A minibinder for the biotin carboxyl carrier protein of Roseovarius

A surface that combines an exposed strand edge, small nonpolar patches and many carboxylates sets a partner several tasks at once: to satisfy backbone groups, cover hydrocarbon and accommodate negative charge, all in competition with water. The target here, the biotin carboxyl carrier protein subunit of acetyl-CoA carboxylase from an unclassified Roseovarius, presented such a surface. All structures and effects on binding described below came from computational prediction, not from measurement.

The target sequence was: MARTEITATVTGSVWEVPVSVGDSVLEGDELVVAEAMKMEIAIAATVSGTVVELRVAKDDEIEEGAVIAVIES

The starting binder, of 81 residues, was: SLDPDADIAFGFNREKDKFILVVRRGGRTYLYDLEELARRFPDFAREIMSSPMFLKYVRRRFRSGDRRFKARLRRLLRLVQ

The two are predicted to dock like this:
Amino acid sequence: MARTEITATVTGSVWEVPVSVGDSVLEGDELVVAEAMKMEIAIAATVSGTVVELRVAKDDEIEEGAVIAVIES
Amino acid sequence: SLDPDADIAFGFNREKDKFILVVRRGGRTYLYDLEELARRFPDFAREIMSSPMFLKYVRRRFRSGDRRFKARLRRLLRLVQ
């Protein structure tokens, strides 16, 4: 079993979190949608697995490089 | 091929109606106009646009996308074909 940390690619605010802890996801599935400088940026799973941690919620501020989710595969 | 150590994300600039590629590498973040990449480096752009991340990004937004989003997507796809 491996745990993969998903990090924010941009600094901004969380617009949408379309998954919940316990969800199964496939590579490319969106975990967090951020708003940054009028851009909607989708941060996606880099591996398939189960969402075991979700460290952000809608309207949170996030900083690039911060861990926002953890996928167990 | 993309750098395996880079984090990537896709986005859309609603003000300028442009697809954006975000690359985070070595602690730095780079923003690219995806149409410009497709014009200058079509083989590279085709590779990243074949990824599950891009395909799911556009698929998730196609139903709710307005005419400008769809027109920009169509233009982008033509540039890499």
């Amino acid at each position: 079993m491996a745990r993969t940390e998903i990090t924010a690619t941009v600094t901004g605010s969380v617009w949408e979190v379309p998954v919940s802890v316990g969800d199964s996801v496939l590579e490319g599935d969106e975990l967090v949608v951020a708003e940054a400088m009028k851009m909607e940026i989708a941060i996606a799973a880099t591996v398939s697995g189960t969402v075991v941690e979700l460290r952000v919620a809608k309207d949170d501020e996030i900083e690039e490089g911060a861990v926002i989710a953890v996928i167990e595969s | 091929s993309l750098d395996p150590d880079a984090d990537i994300a896709f986005g859309f600039n609603r003000e300028k109606d442009k697809f954006i590629l975000v690359v985070r590498r070595g602690g730095r973040t780079y923003l690219y106009d995806l149409e410009e990449l497709a014009r200058r480096f079509p083989d590279f752009a085709r590779e990243i646009m074949s990824s599950p991340m891009f395909l799911k990004y556009v698929r998730r937004r196609f139903r709710s996308g307005d005419r400008r989003f769809k027109a920009r997507l169509r233009r982008l796809l033509r540039l890499v074909q």

The binder's first strand and the following loop paired with the target backbone at Lys38, Glu40 and Ala42. Its second and third strands lay against target Val10, Met39 and Ile41, while its third helix faced Glu16, Asp29, Glu30 and Glu40. Each candidate was made from the working design, the best so far, and compared with it. All changes were to the binder.

The first candidate carried Lys56→Met in the third helix. The lysine had formed a salt bridge with target Asp29, hydrogen-bonded to the backbone of Glu27 and rested on Gly28. Predicted affinity decreased. Methionine kept only the Gly28 contact, suggesting that a side chain of similar length could not replace the ammonium group at this acidic loop.

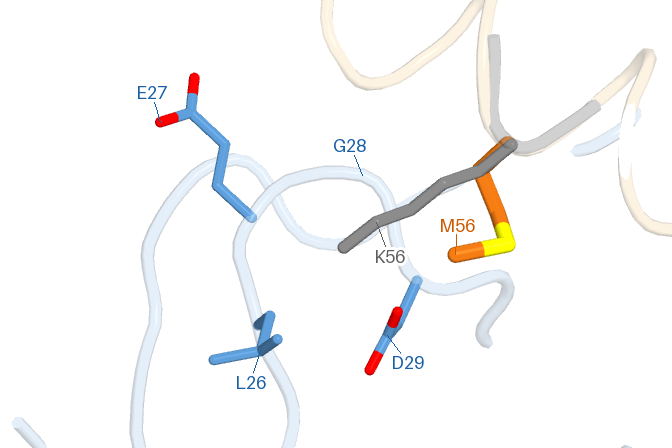
Lys56→Met beside target Glu27, Gly28 and Asp29, with the old side chain gray, the new one orange and target residues blue. Each close-up shows one of several predicted models, with close polar atoms joined by dashes; only those that persist from model to model count as bonds in the text.

Tyr57→Ser altered the next residue, which had covered target Ala42 and hydrogen-bonded to the backbone of Glu40. A large decrease in predicted affinity followed. Serine lost these contacts and merely grazed Glu30, and binder Arg61 lost its salt bridge to that glutamate. The small side chain probably left Ala42 uncovered and its own neighbors less well supported.

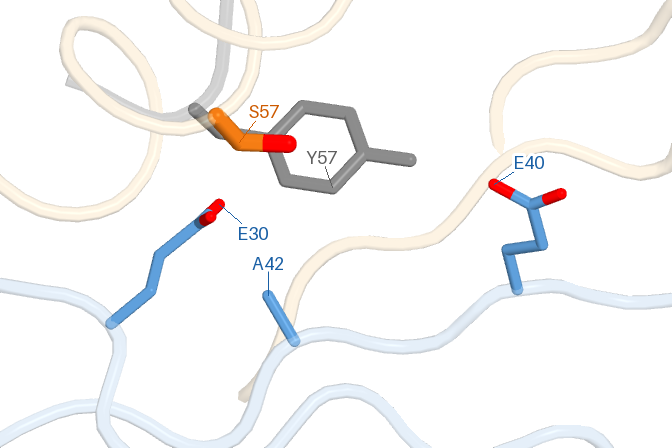
Tyr57→Ser with target Glu30, Glu40 and Ala42.

In the second strand, Val22→Arg replaced a residue nestled against target Val10 and Ile41. Predicted affinity decreased sharply, and the complex could no longer be modelled reliably. A long, charged side chain was presumably hard to fit into this nonpolar patch, despite the target's overall acidity.

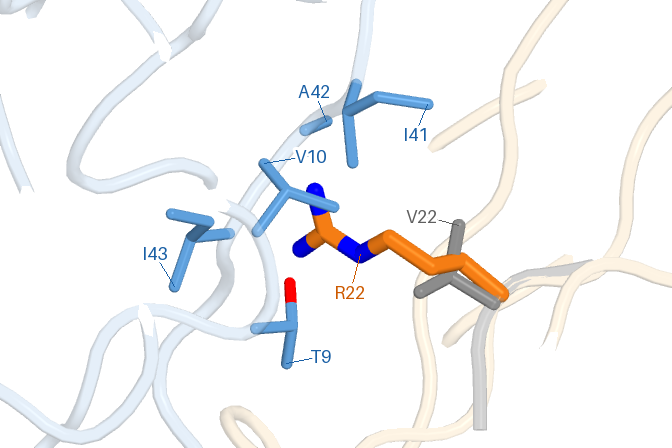
Val22→Arg, laid onto the earlier design's pose, near target Val10 and Ile41.

Glu15→Gln removed the charge from a loop residue that lay against target Lys38. The decrease in predicted affinity was large. Glutamine still touched Lys38, so the contacts did not explain the result, although a weaker attraction to the lysine was one possibility.

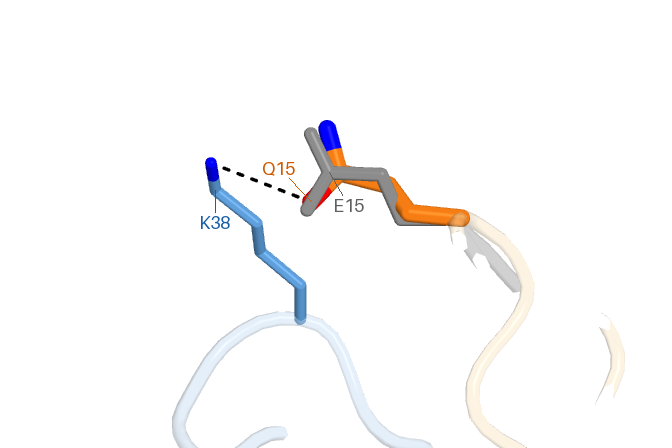
Glu15→Gln next to target Lys38.

The next candidate, Ala9→Gly, deleted a first-strand methyl group that had touched target Thr9. Predicted affinity decreased greatly. Glycine made no lasting contact, binder Asp7 lost its hydrogen bond to Thr7, and binder Val22 parted from Val10. Since glycine favors strands poorly, this end of the sheet may have loosened.

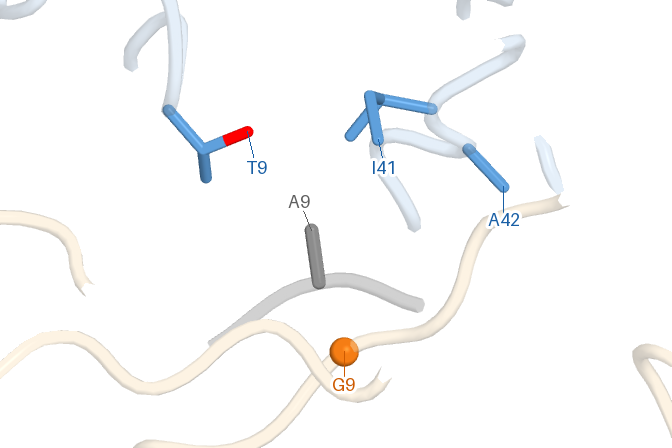
Ala9→Gly with target Thr9, Ile41 and Ala42.

Leu31→Phe changed a third-strand residue in contact with target Met39. Predicted affinity increased, and the candidate became the working design. The ring retained Met39 and also reached Val10, probably covering the nonpolar patch more completely. Aromatic rings also tend to pair well with the polarizable sulfur of methionine.

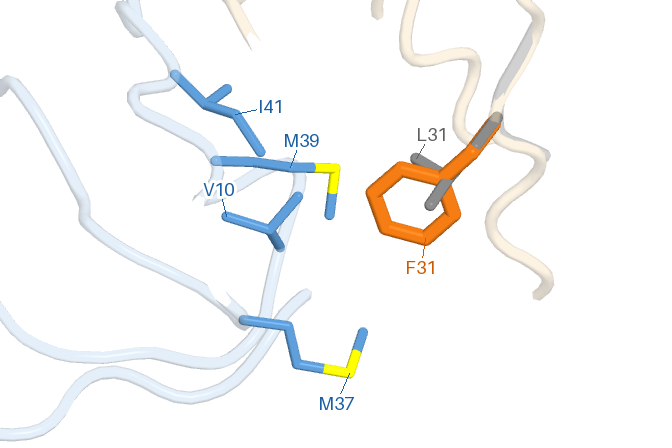
Leu31→Phe among target Val10, Met37, Met39 and Ile41.

Phe12→Gln was tried in the first strand, where the phenylalanine had engaged target Glu40 through a backbone hydrogen bond. Predicted affinity was essentially unchanged, and the change was not kept. Glutamine preserved that bond, which needs no particular side chain, although the binder loop lost its contacts with Lys38.

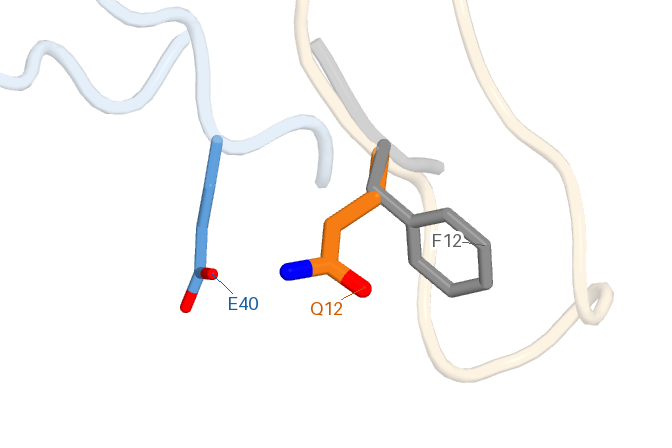
Phe12→Gln opposite target Glu40.

Phe62→Trp enlarged a residue just beyond the third helix that had no persistent contact with the target. Predicted affinity showed a steep decrease. Tryptophan did not engage the target either, but binder Tyr57 lost its hydrogen bond to Glu40. The cause was unclear; the larger ring may have disturbed the binder's own packing.

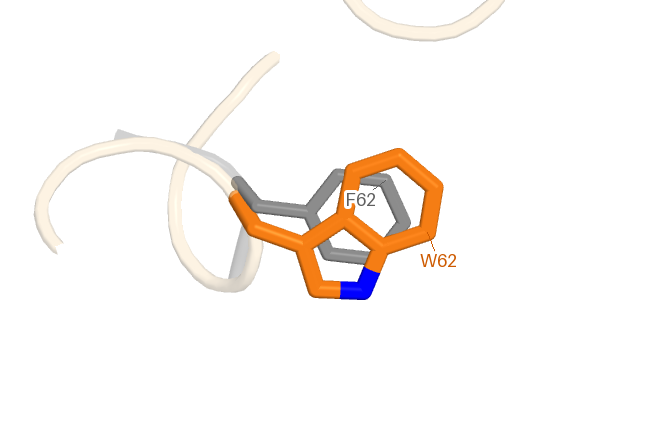
Phe62→Trp, with no target residue close enough to be drawn.

Asp7→Glu/Arg59→Ala combined a change in the first strand, where aspartate had hydrogen-bonded to target Thr7, with one at a helix position lacking regular target contact. Predicted affinity increased, and both changes entered the working design. Glu7 kept the hydrogen bond and Ala59 stayed clear of the target, while binder Arg60 gained packing against Glu30. Glutamate's longer reach or alanine's liking for helices could have helped, but neither change was tested alone.

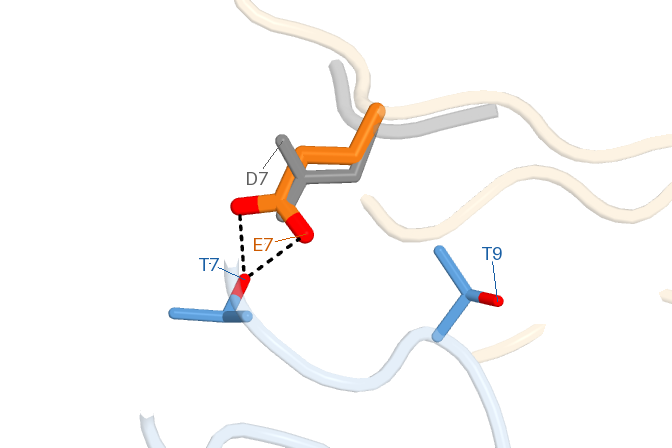
Asp7→Glu near target Thr7 and Thr9.

Arg61→Val replaced a helix residue that had formed salt bridges with target Glu30 and Glu40. The result was a decrease in predicted affinity. Valine made no stable contact with the target, and binder Glu15 lost touch with Lys38. A short, neutral side chain probably left the glutamates without a needed countercharge.

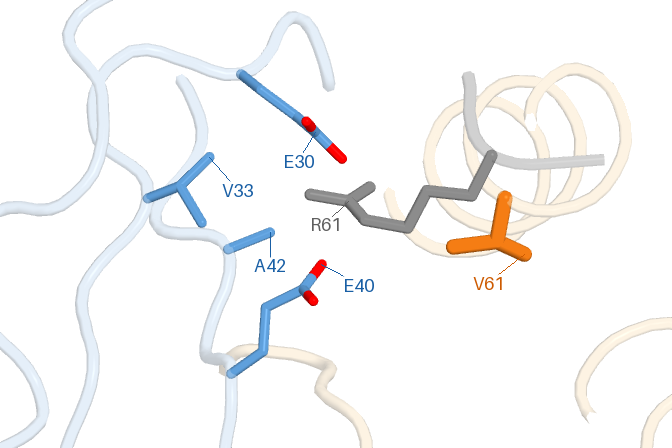
Arg61→Val facing target Glu30, Val33, Glu40 and Ala42.

Phe12→Ile returned to the residue whose backbone paired with target Glu40. Predicted affinity decreased. The backbone bond survived, and binder Ile20 gained contact with Ile41, but Tyr57 and Arg61 lost their polar links to Glu40. The effect therefore seemed to pass through neighboring side chains.

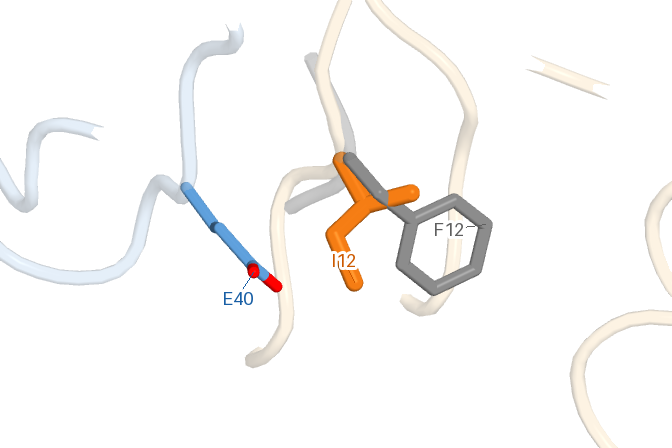
Phe12→Ile beside target Glu40.

Phe12→Leu put a different aliphatic residue at that same backbone contact with target Glu40. Here too predicted affinity decreased. The strand pairing held, but hydrogen bonds from binder Thr29 to the Thr9 backbone and from Tyr57 to Glu40 disappeared. Because glutamine had been tolerated, loss of the ring alone was an unlikely explanation; branched aliphatic shapes may have fitted poorly.

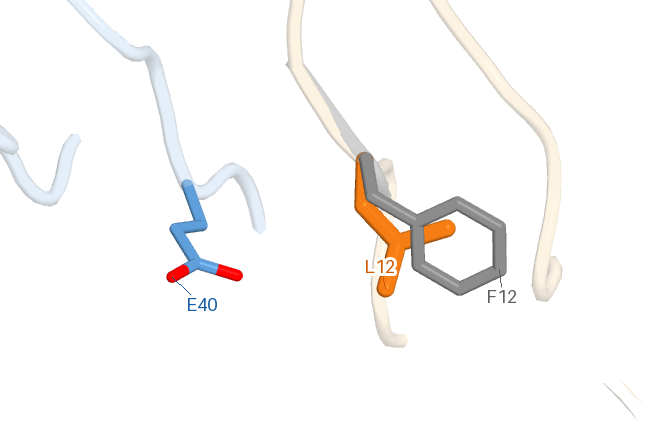
Phe12→Leu alongside target Glu40.

Glu7→Tyr exchanged the carboxylate that had hydrogen-bonded to target Thr7 for an aromatic ring. Predicted affinity decreased substantially. Tyrosine only brushed Thr7 and Thr9 and made no hydrogen bond to either. Its bulk was apparently ill suited to this polar end of the interface.

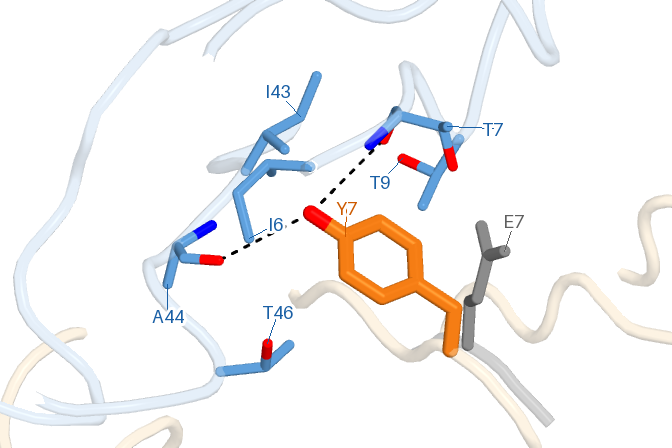
Glu7→Tyr near target Thr7, Thr9 and Ile43.

In Arg14→Gln/Arg61→His, the first arginine had paired through its backbone with target Lys38, and the second had bridged Glu30 and Glu40. Predicted affinity underwent a large decrease. Gln14 kept the backbone bond and added a hydrogen bond to Glu40, while His61 hydrogen-bonded to Glu30. These largely neutral interactions probably could not make up for the positive charge removed, though the share of each change was unknown.

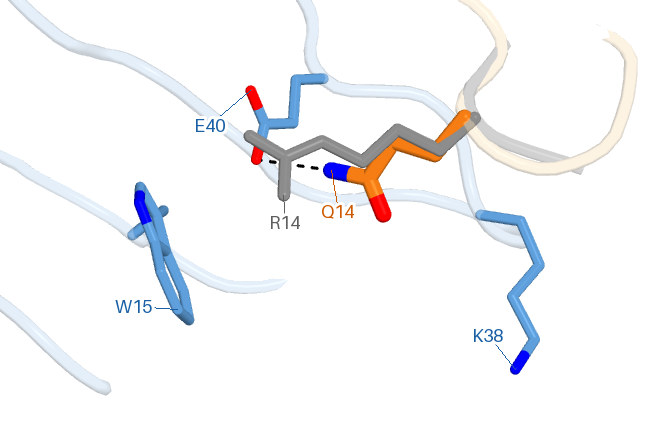
Arg14→Gln with target Trp15, Lys38 and Glu40.

Tyr57→Phe removed the hydroxyl from the helix residue that had covered target Ala42 and hydrogen-bonded to the Glu40 backbone. An increase in predicted affinity made this the working design. Phenylalanine stayed on Ala42 without the hydrogen bond. Read alongside the serine candidate, this suggested that the ring was the useful part, and that the hydroxyl's bond did not repay the cost of taking it out of water.

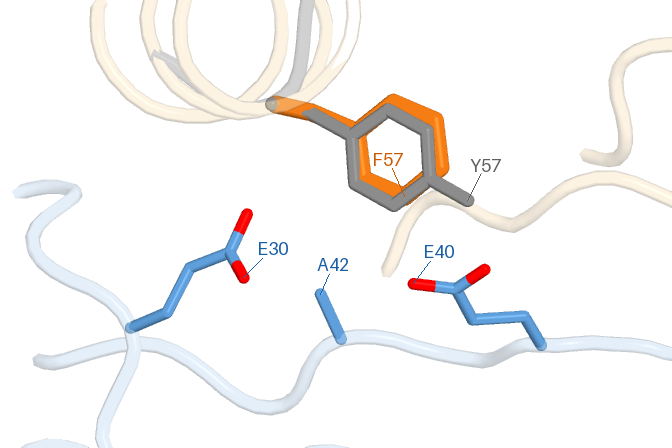
Tyr57→Phe among target Glu30, Glu40 and Ala42.

Glu7→Ser/Val80→Leu altered the hydrogen-bond partner of target Thr7 and a fourth-helix residue outside the interface. Predicted affinity held about level, and neither change was adopted. Ser7 lost the bond and only skimmed Thr9, Leu80 remained out of contact, and binder Arg14 gained a salt bridge to Glu35. The Thr7 bond thus appeared dispensable, unless the other differences offset its loss.

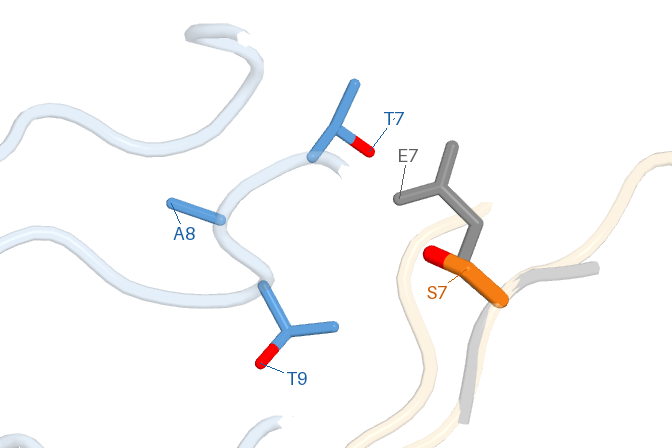
Glu7→Ser beside target Thr7, Ala8 and Thr9.

Phe12→Lys placed a positive charge on the residue paired by its backbone with target Glu40. Predicted affinity hardly moved, so phenylalanine was retained. Lysine kept the pairing and added a salt bridge to Glu40, but binder Arg61 no longer packed against that glutamate, and Asn13 left Met39. The gains and losses may have cancelled. As with glutamine, a long, flexible polar side chain was tolerated.

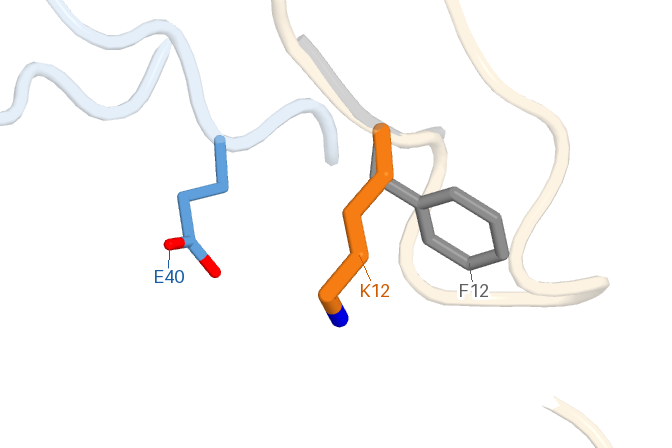
Phe12→Lys adjacent to target Glu40.

Glu7→Gln/Arg61→Val replaced the residue hydrogen-bonded to target Thr7 and the arginine that bridged Glu30 and Glu40. Predicted affinity decreased strongly. Gln7 bonded to both the side chain and backbone of Thr7, but Val61 scarcely reached Glu40, and binder Arg60 lost its salt bridge to Glu16. Arg61→Val had been unfavorable alone in an earlier working design and probably contributed again; the effect of glutamine could not be separated.

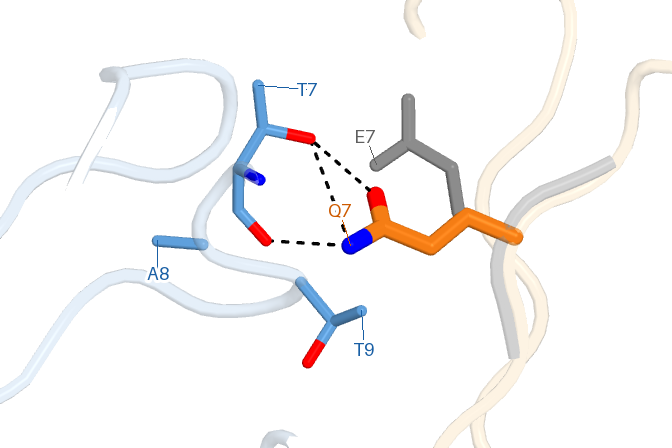
Glu7→Gln with target Thr7, Ala8 and Thr9.

Thr29→Ser removed a methyl group from a third-strand residue that hydrogen-bonded to target Glu64 and the backbone of Thr9. Predicted affinity stayed about the same, and the working design kept threonine. Serine preserved the hydrogen bonds, which suggested that the methyl group contributed little.

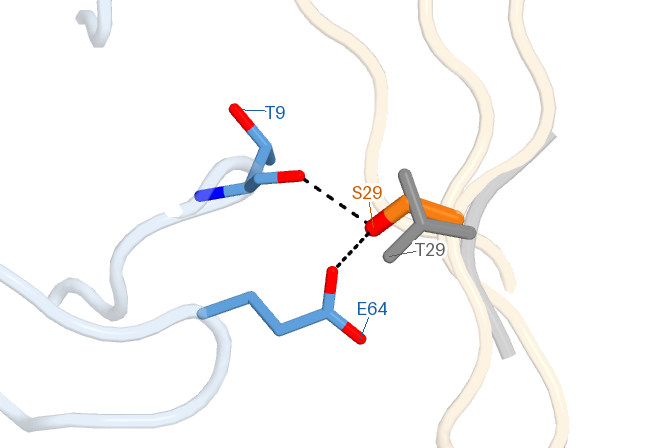
Thr29→Ser with target Thr9 and Glu64.

The best design overall carried Asp7→Glu/Leu31→Phe/Tyr57→Phe/Arg59→Ala. Its predicted affinity had increased greatly over that of the starting binder, and its interface was modelled with confidence.

Its sequence was: SLDPDAEIAFGFNREKDKFILVVRRGGRTYFYDLEELARRFPDFAREIMSSPMFLKFVARRFRSGDRRFKARLRRLLRLVQ

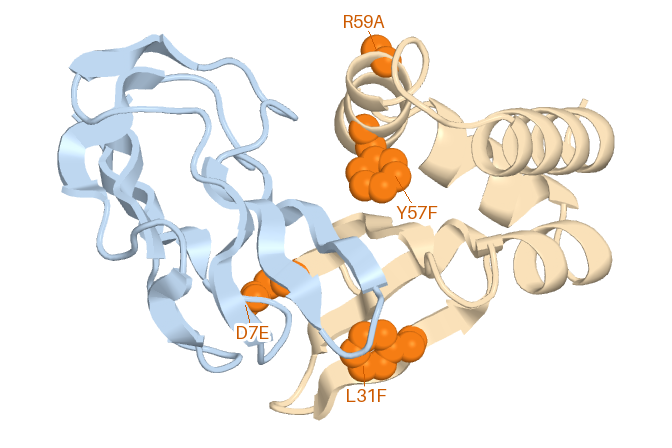
The whole final complex, with the target pale blue, the binder pale orange and side chains that differ from the start as orange spheres.

The predictions favored a binder that paired its backbone with target Lys38, Glu40 and Ala42 and covered the adjacent nonpolar surface closely. In the binder, this meant valine at position 22 against target Val10 and Ile41, phenylalanine at 31 over Val10 and Met39, phenylalanine at 57 over Ala42, and alanine at 9 against Thr9. Around this center, they favored charges matched to local partners: binder Lys56 for Asp29, Arg61 for Glu30 and Glu40, and Glu15 beside Lys38. Binder Arg60 also met Glu16 and Glu30 but was never varied. Position 29 accepted either serine or threonine, position 12 accepted phenylalanine, glutamine or lysine, and position 7 appeared to suit an acidic or small polar residue.

The predictions disfavored arginine in the nonpolar patch, neutral replacements at binder positions 15, 56 and 61, glycine at 9, serine at 57, isoleucine or leucine at 12, and larger aromatic side chains at 7 or 62. An extra hydrogen bond or salt bridge was no guarantee of higher predicted affinity, whereas well-fitted nonpolar rings bordered by complementary charges were favored.